Reading side-chain substitutions in a minibinder for a bacterial four helix bundle protein

The starting design is an 82-residue minibinder that lays two helices along its target, a bacterial four helix bundle protein.

Target sequence: MKNFLRTRGYFNFQNLTFLGLIILSYQNYETRNKLNDIVSRIEYNTFELEEIKKETREATKYAKSANTMAFSIFSSIEEKK

Starting design: MSEKEQIKILIILATLVGLAGDLLKTADEAEKLVDEIEKTNASNLSEKEKFKKIKKLDKKILKKIKKILKLGKQAVETAKLA

The binder's first helix runs from target Phe13 to Asn45, mixing nonpolar contacts with salt bridges to target Lys34 and Arg41. Its second helix returns from the target's Phe47 loop toward target Met69. All structures and outcomes here are computed predictions, untested by experiment.

Each mutant is made from, and compared with, the parent sequence, meaning the best design so far. Residues belong to the binder unless marked as the target's.

Does changing Leu16 to Tyr and Ile68 to Arg weaken the interaction?

Result: Yes, it is predicted to weaken greatly. In the parent, Leu16 meets target Leu24, and Ile68 meets target Leu35 and Ala59. The mutant cannot be placed reliably. Extra bulk or a buried charge could disrupt these nonpolar patches, but either substitution may be responsible.

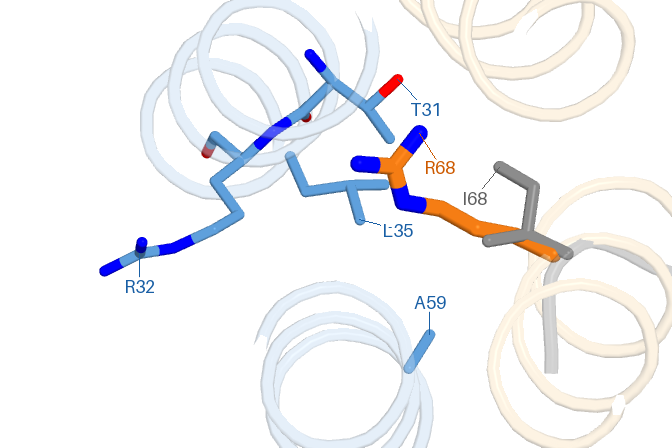
Ile68 to Arg overlaid on the parent's pose near target Leu35 and Ala59, with the old side chain gray, the new one orange and target residues blue. Here and below, any dashes link polar atoms that lie close in one sampled model; the discussion ignores those that don't recur across predictions.

Good or bad for binding: Leu13 to Ile with Asp58 to Leu?

Result: Neither, by prediction. Ile13 keeps leucine's contacts with target Thr17 and Gly20. Position 58 trades target Thr46 for target Ile42 and Ile52, a more hydrophobic pairing that brings no evident gain.

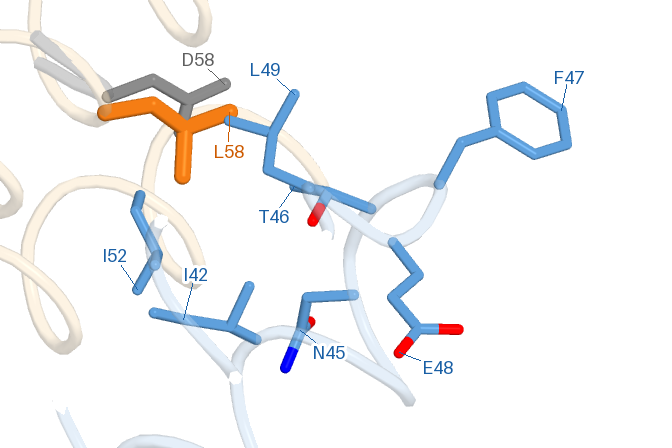
Asp58 to Leu beside target Ile42, Thr46 and Ile52.

Would Gln6 to Lys with Val17 to Ala make the binder better?

Result: Probably not; it looks worse. Position 6 still rests on target Phe13. Val17 has a contact with target Ile23 and a backbone hydrogen bond to target Gln27, whereas Ala17 only grazes target Leu24 and Gln27. Alanine may be too short here.

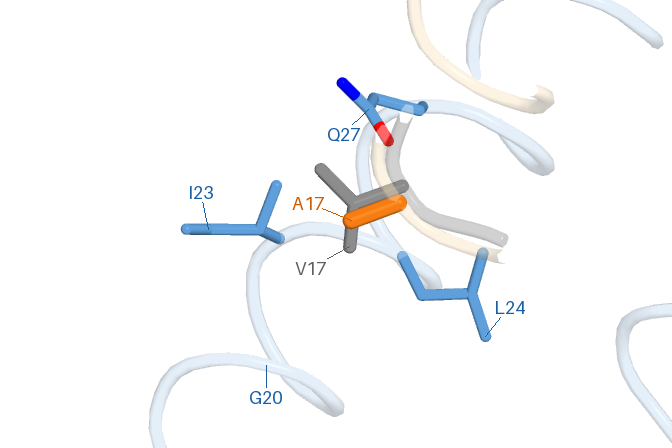
Val17 to Ala beside target Ile23, Leu24 and Gln27.

Does changing Leu13 to Ile and Asp58 to Glu weaken the interaction?

Result: No, the modelled interaction is essentially unaffected. Ile13 keeps target Gly20 but loses target Thr17. The longer Glu58 hydrogen-bonds to the backbone of target Phe47 and Glu48, though repulsion from that same glutamate may offset the benefit.

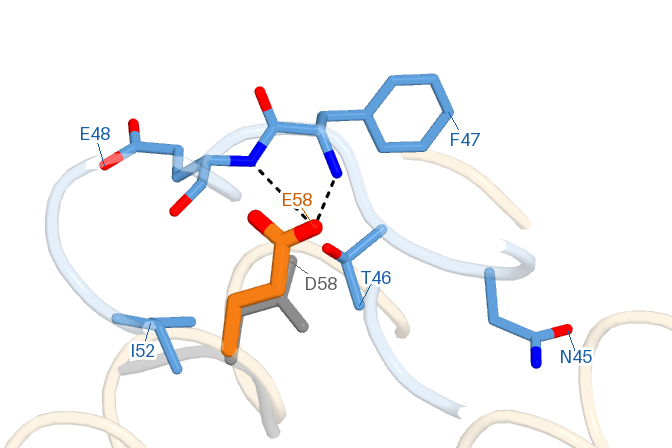
Asp58 to Glu beside target Thr46, Phe47 and Glu48.

Good or bad for binding: Glu31 to Gln with Leu62 to Asp?

Result: Very bad in the prediction, which yields no dependable arrangement. Gln31 removes a like charge near target Asp37 but cannot keep the salt bridge to target Lys34. Asp62 puts an acid where leucine lies against target Glu51 and Ile52, plausibly replacing packing with repulsion.

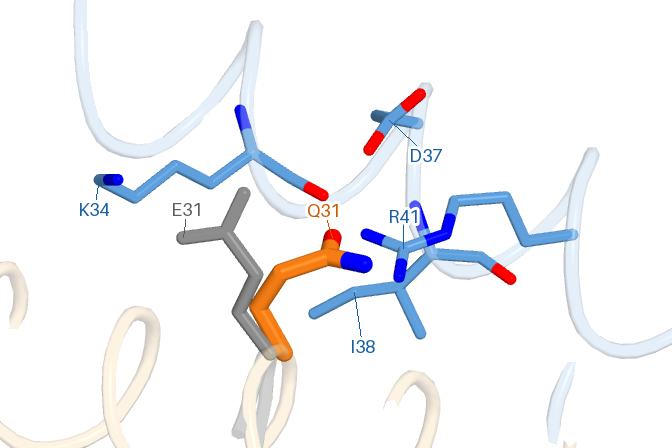
Glu31 to Gln overlaid on the parent's pose near target Lys34 and Asp37.

Would Ile65 to Leu with Ala75 to Gln make the binder better?

Result: Probably, yes. On the second helix, Leu65 keeps target Glu55 and Thr56 and adds target Ile52. Gln75 settles against target Ala66, which alanine hardly reaches. Either could improve the fit, and both enter the parent sequence.

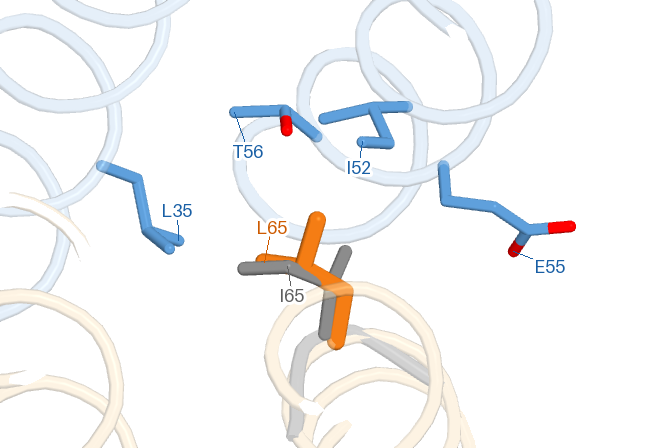
Ile65 to Leu beside target Ile52, Glu55 and Thr56.

Does changing Ile9 to Thr and Val17 to Tyr weaken the interaction?

Result: Yes, predicted binding falls sharply. The smaller, more polar Thr9 keeps target Phe13 but loses target Ile77. Tyr17 lies against target Ile23 and Gln27 without the earlier backbone hydrogen bond, perhaps because its ring crowds the helices.

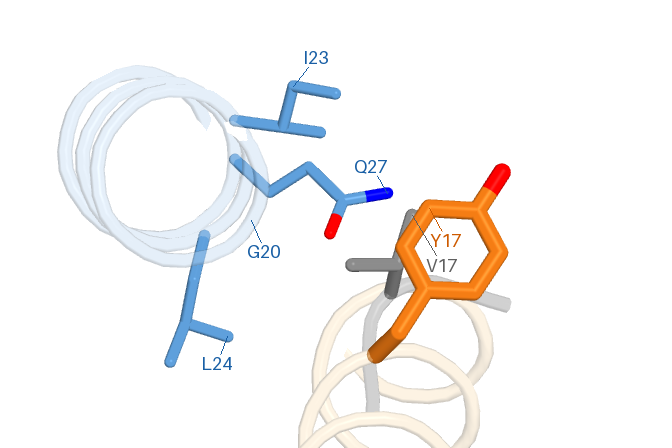
Val17 to Tyr beside target Ile23 and Gln27.

Good or bad for binding: Ile12 to Leu with Lys59 to Arg?

Result: Neither good nor bad, as computed. Neither position has a stable partner in the parent. Leu12 merely brushes target Ile73 and Arg59 finds no lasting contact, as suits conservative substitutions at the interface's edge.

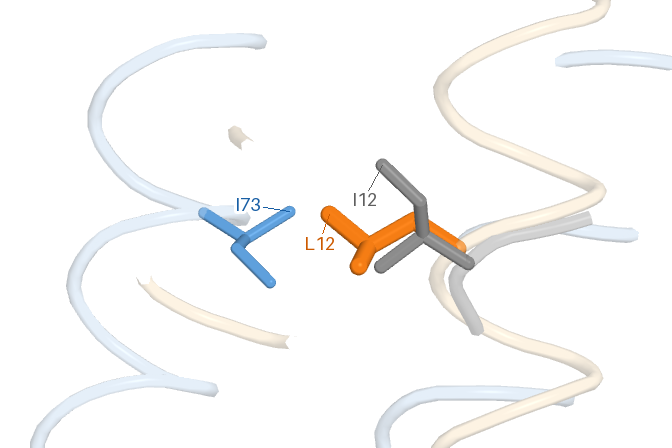
Ile12 to Leu beside target Ile73.

Would Gly21 to Asp with Leu65 to Phe make the binder better?

Result: Probably not; it looks unchanged. Position 21 stays at the fringe of target Gln27. Phe65 gains target Leu35 and Ile38 while losing target Glu55, suggesting room for a ring but little reward.

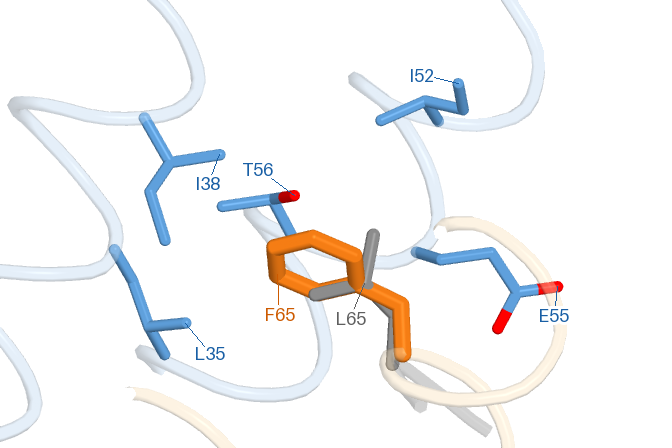
Leu65 to Phe among target Leu35, Ile38, Ile52 and Thr56.

Does changing Gln6 to Lys and Leu65 to Ile weaken the interaction?

Result: No, predicted binding holds about level. Lys6 keeps target Phe13 but loses target Tyr10, and Ile65 loses target Ile52. New links from Lys66 to target Glu51 and Gln75 to target Asn28 may compensate. Tolerance of Lys6 here makes Ala17 the likelier cause of the earlier loss.

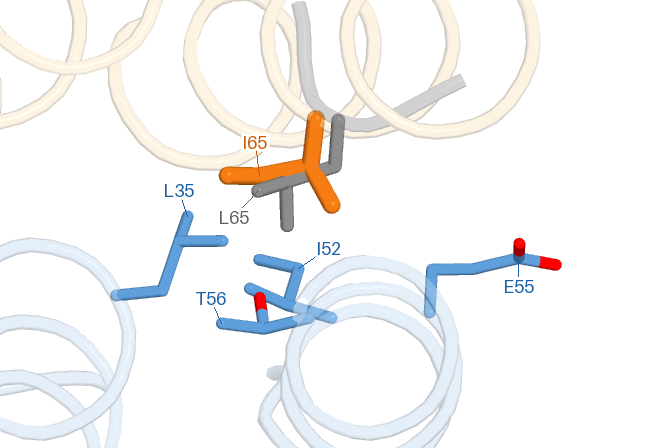
Leu65 to Ile beside target Ile52, Glu55 and Thr56.

Good or bad for binding: Leu13 to Trp with Leu23 to Ala?

Result: Good, by prediction. Trp13 keeps target Thr17 and Gly20 and extends to target Leu21, Ala70 and Ile73. The small glycine and alanine plausibly leave space for its ring. Position 23 only skims target Thr31 before and after. Their separate effects are unknown, and both substitutions join the parent sequence.

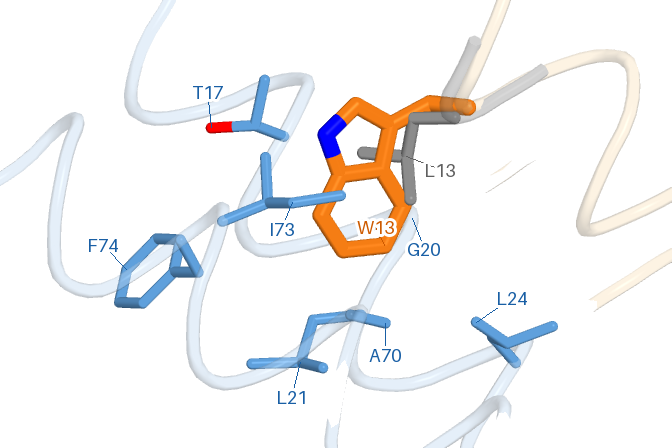
Leu13 to Trp among target Thr17, Gly20, Leu21, Ala70 and Ile73.

Would Trp13 to Ile with Val17 to Leu make the binder better?

Result: Probably not; it looks much the same. Ile13 gives up target Ala70 and Ile73, while Leu17 loses the hydrogen bond to target Gln27 but spreads across target Gly20, Ile23 and Leu24. Growth at one position may balance shrinkage a helical turn away.

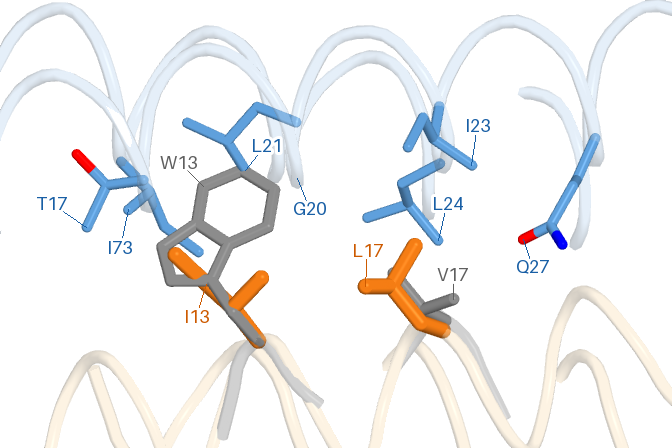
Trp13 to Ile and Val17 to Leu beside target Thr17, Gly20, Ile23 and Leu24.

Does changing Ala27 to Trp and Leu65 to Ser weaken the interaction?

Result: Yes, the predicted loss is large, and the binder's placement becomes uncertain. Tryptophan may not fit where Ala27 meets target Lys34. Small, polar serine may also leave a gap where Leu65 meets target Ile52 and Glu55.

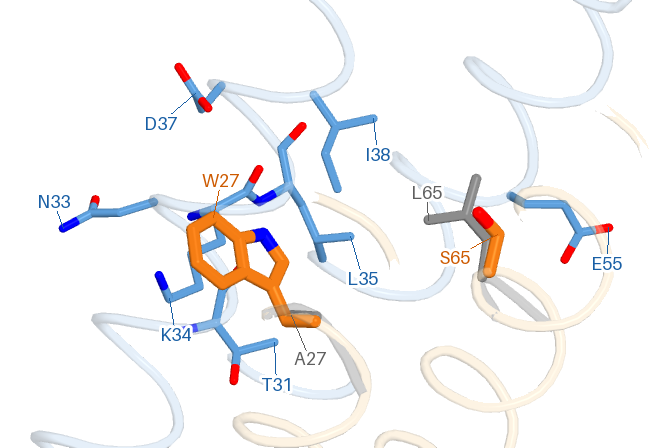
Ala27 to Trp and Leu65 to Ser overlaid on the parent's pose near target Lys34, Leu35 and Glu55.

Good or bad for binding: Phe51 to Lys with Leu65 to Ile?

Result: Good, as modelled, and both are carried forward. Position 51 still touches target Phe47, and position 65 still touches target Ile52 and Glu55, so these contacts do not explain the gain. Elsewhere, Trp13 gains a hydrogen bond to the backbone of target Thr17, while some packing is lost.

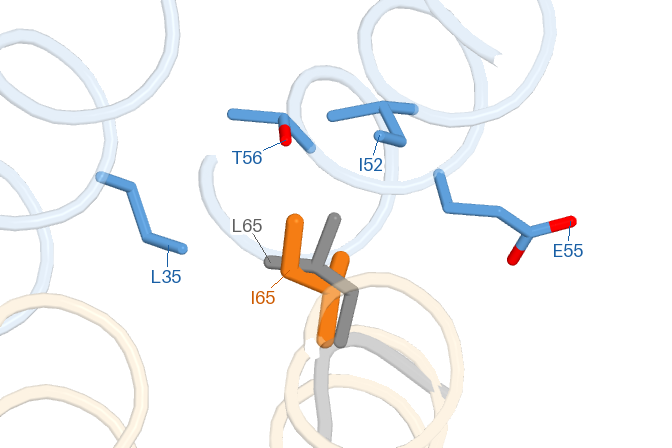
Leu65 to Ile among target Leu35, Ile52, Glu55 and Thr56.

Would Leu62 to Ile with Val76 to Ile make the binder better?

Result: Probably not; it looks unchanged. Ile62 keeps target Glu51 and Ile52, exchanging target Glu55 for Glu48. Ile76 loses target Ser65 but retains target Tyr62, Ala66 and Met69. Similar nonpolar side chains seem to do similar work.

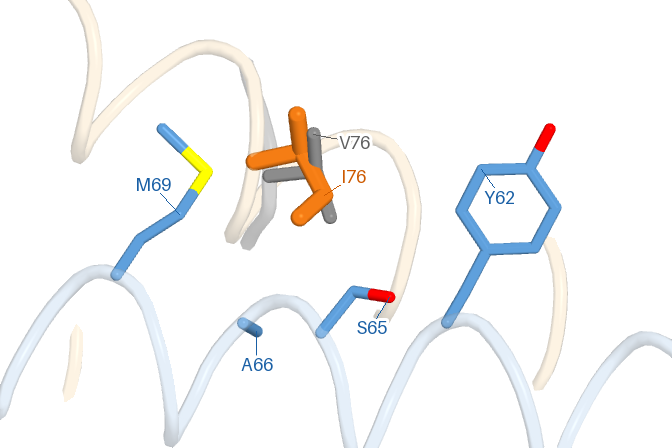
Val76 to Ile beside target Tyr62, Ser65, Ala66 and Met69.

Does changing Lys55 to Tyr and Leu69 to His weaken the interaction?

Result: No, the interaction is predicted to tighten. Tyr55 rests against target Phe47, which lysine scarcely reaches. His69 preserves leucine's contacts with target Glu58, Ala59 and Tyr62 and adds a hydrogen bond to target Glu55. Aromatic packing and the polar link may each help, and both substitutions enter the parent sequence.

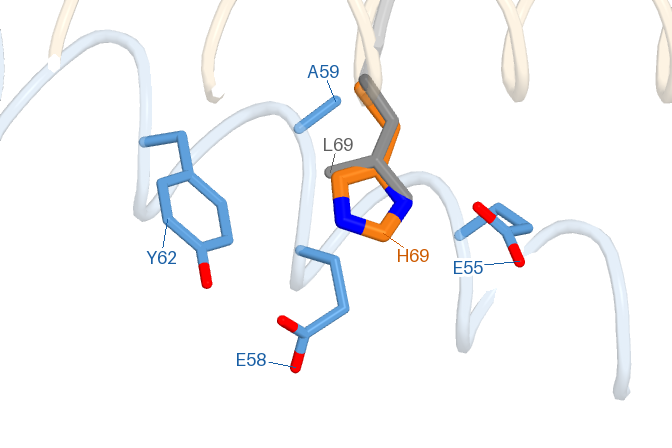
Leu69 to His beside target Glu55, Glu58, Ala59 and Tyr62.

Good or bad for binding: Ala27 to Glu with Ala30 to Phe?

Result: Very bad, by prediction. Glu27 leaves target Lys34 to hydrogen-bond with target Thr31, and Phe30 reaches target Leu35 and Ile38 where alanine makes little contact. However, Leu24 loses its backbone hydrogen bond to target Thr31, and Leu24 and Glu31 lose packing against target Lys34. The added bulk seems to displace its neighbours.

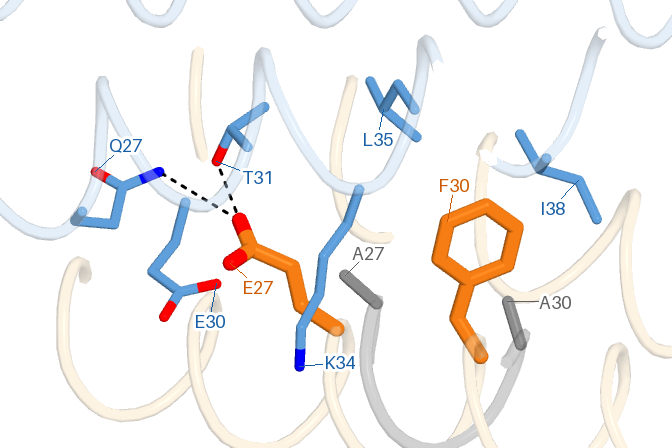
Ala27 to Glu and Ala30 to Phe beside target Thr31, Lys34, Leu35 and Ile38.

Would Met1 to Leu with Glu31 to Thr make the binder better?

Result: Probably not; it looks about level. Leu1 keeps target Tyr10 and Phe13 and adds target Lys80. Thr31 gives up packing and the salt bridge to target Lys34, but also removes the like charge near target Asp37. The bridge appears dispensable, which casts suspicion on Asp62 in the earlier Gln31 mutant.

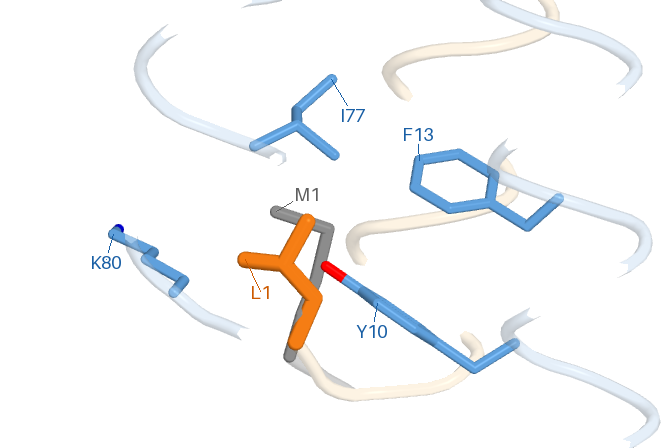
Met1 to Leu beside target Tyr10, Phe13 and Lys80.

Does changing Ala27 to Glu and Lys73 to Phe weaken the interaction?

Result: Yes, it weakens the modelled interaction. Phe73 lies on target Tyr62 as lysine does. Glu27 reaches beyond target Lys34 to target Leu35 and Ile38, but Leu24 and Glu31 suffer the same losses as in the previous Glu27 mutant. The repetition suggests that position 27 needs to stay small.

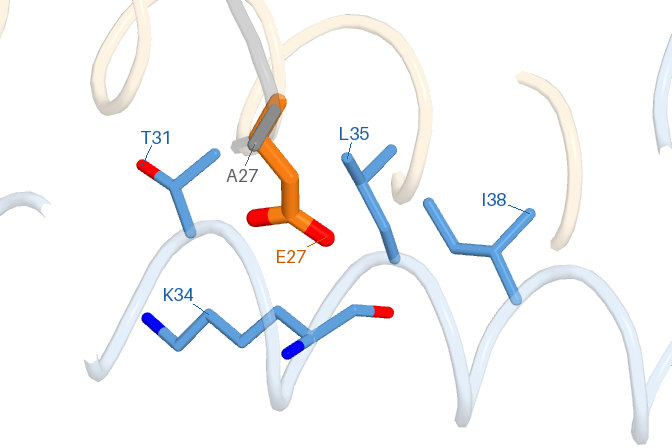
Ala27 to Glu beside target Thr31, Lys34, Leu35 and Ile38.

The best design overall carries Leu13 to Trp, Leu23 to Ala, Phe51 to Lys, Lys55 to Tyr, Leu69 to His and Ala75 to Gln, with position 65 back at isoleucine. It is predicted to be far better than the start, and its interface is modelled with confidence.

Final design: MSEKEQIKILIIWATLVGLAGDALKTADEAEKLVDEIEKTNASNLSEKEKKKKIYKLDKKILKKIKKIHKLGKQQVETAKLA

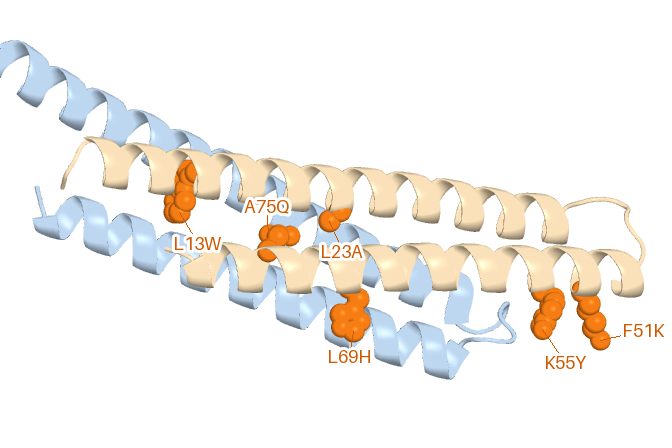
The whole final complex, with the target pale blue, the binder pale orange and side chains that differ from the start as orange spheres.

Because the substitutions come in pairs, preferences at single positions remain inferences. On the first helix, the predictions favor nonpolar Ile9 and Leu16 against target Phe13 and Leu24, respectively. Around target Gly20 they favor Trp13 with Val17, although Ile13 with Leu17 does about as well. Small Ala27 appears to let Leu24 sit close to target Thr31 and Lys34. Asp28 pairs with target Lys34, and Asp35 and Glu38 with target Arg41, though these acids are never varied.

On the second helix, the predictions favor hydrophobic side chains at 62, 65 and 68, facing the region around target Leu35, Ile52 and Ala59. They also favor Tyr55 on target Phe47 together with His69 by target Glu55, and support Gln75 and either valine or isoleucine at 76 near target Ala66. The features to avoid, judging from the mutants predicted to fare worse, are bulk at 27 and 30, alanine or tyrosine at 17, tyrosine at 16, small polar residues at 9 or 65, and charge at 62 or 68.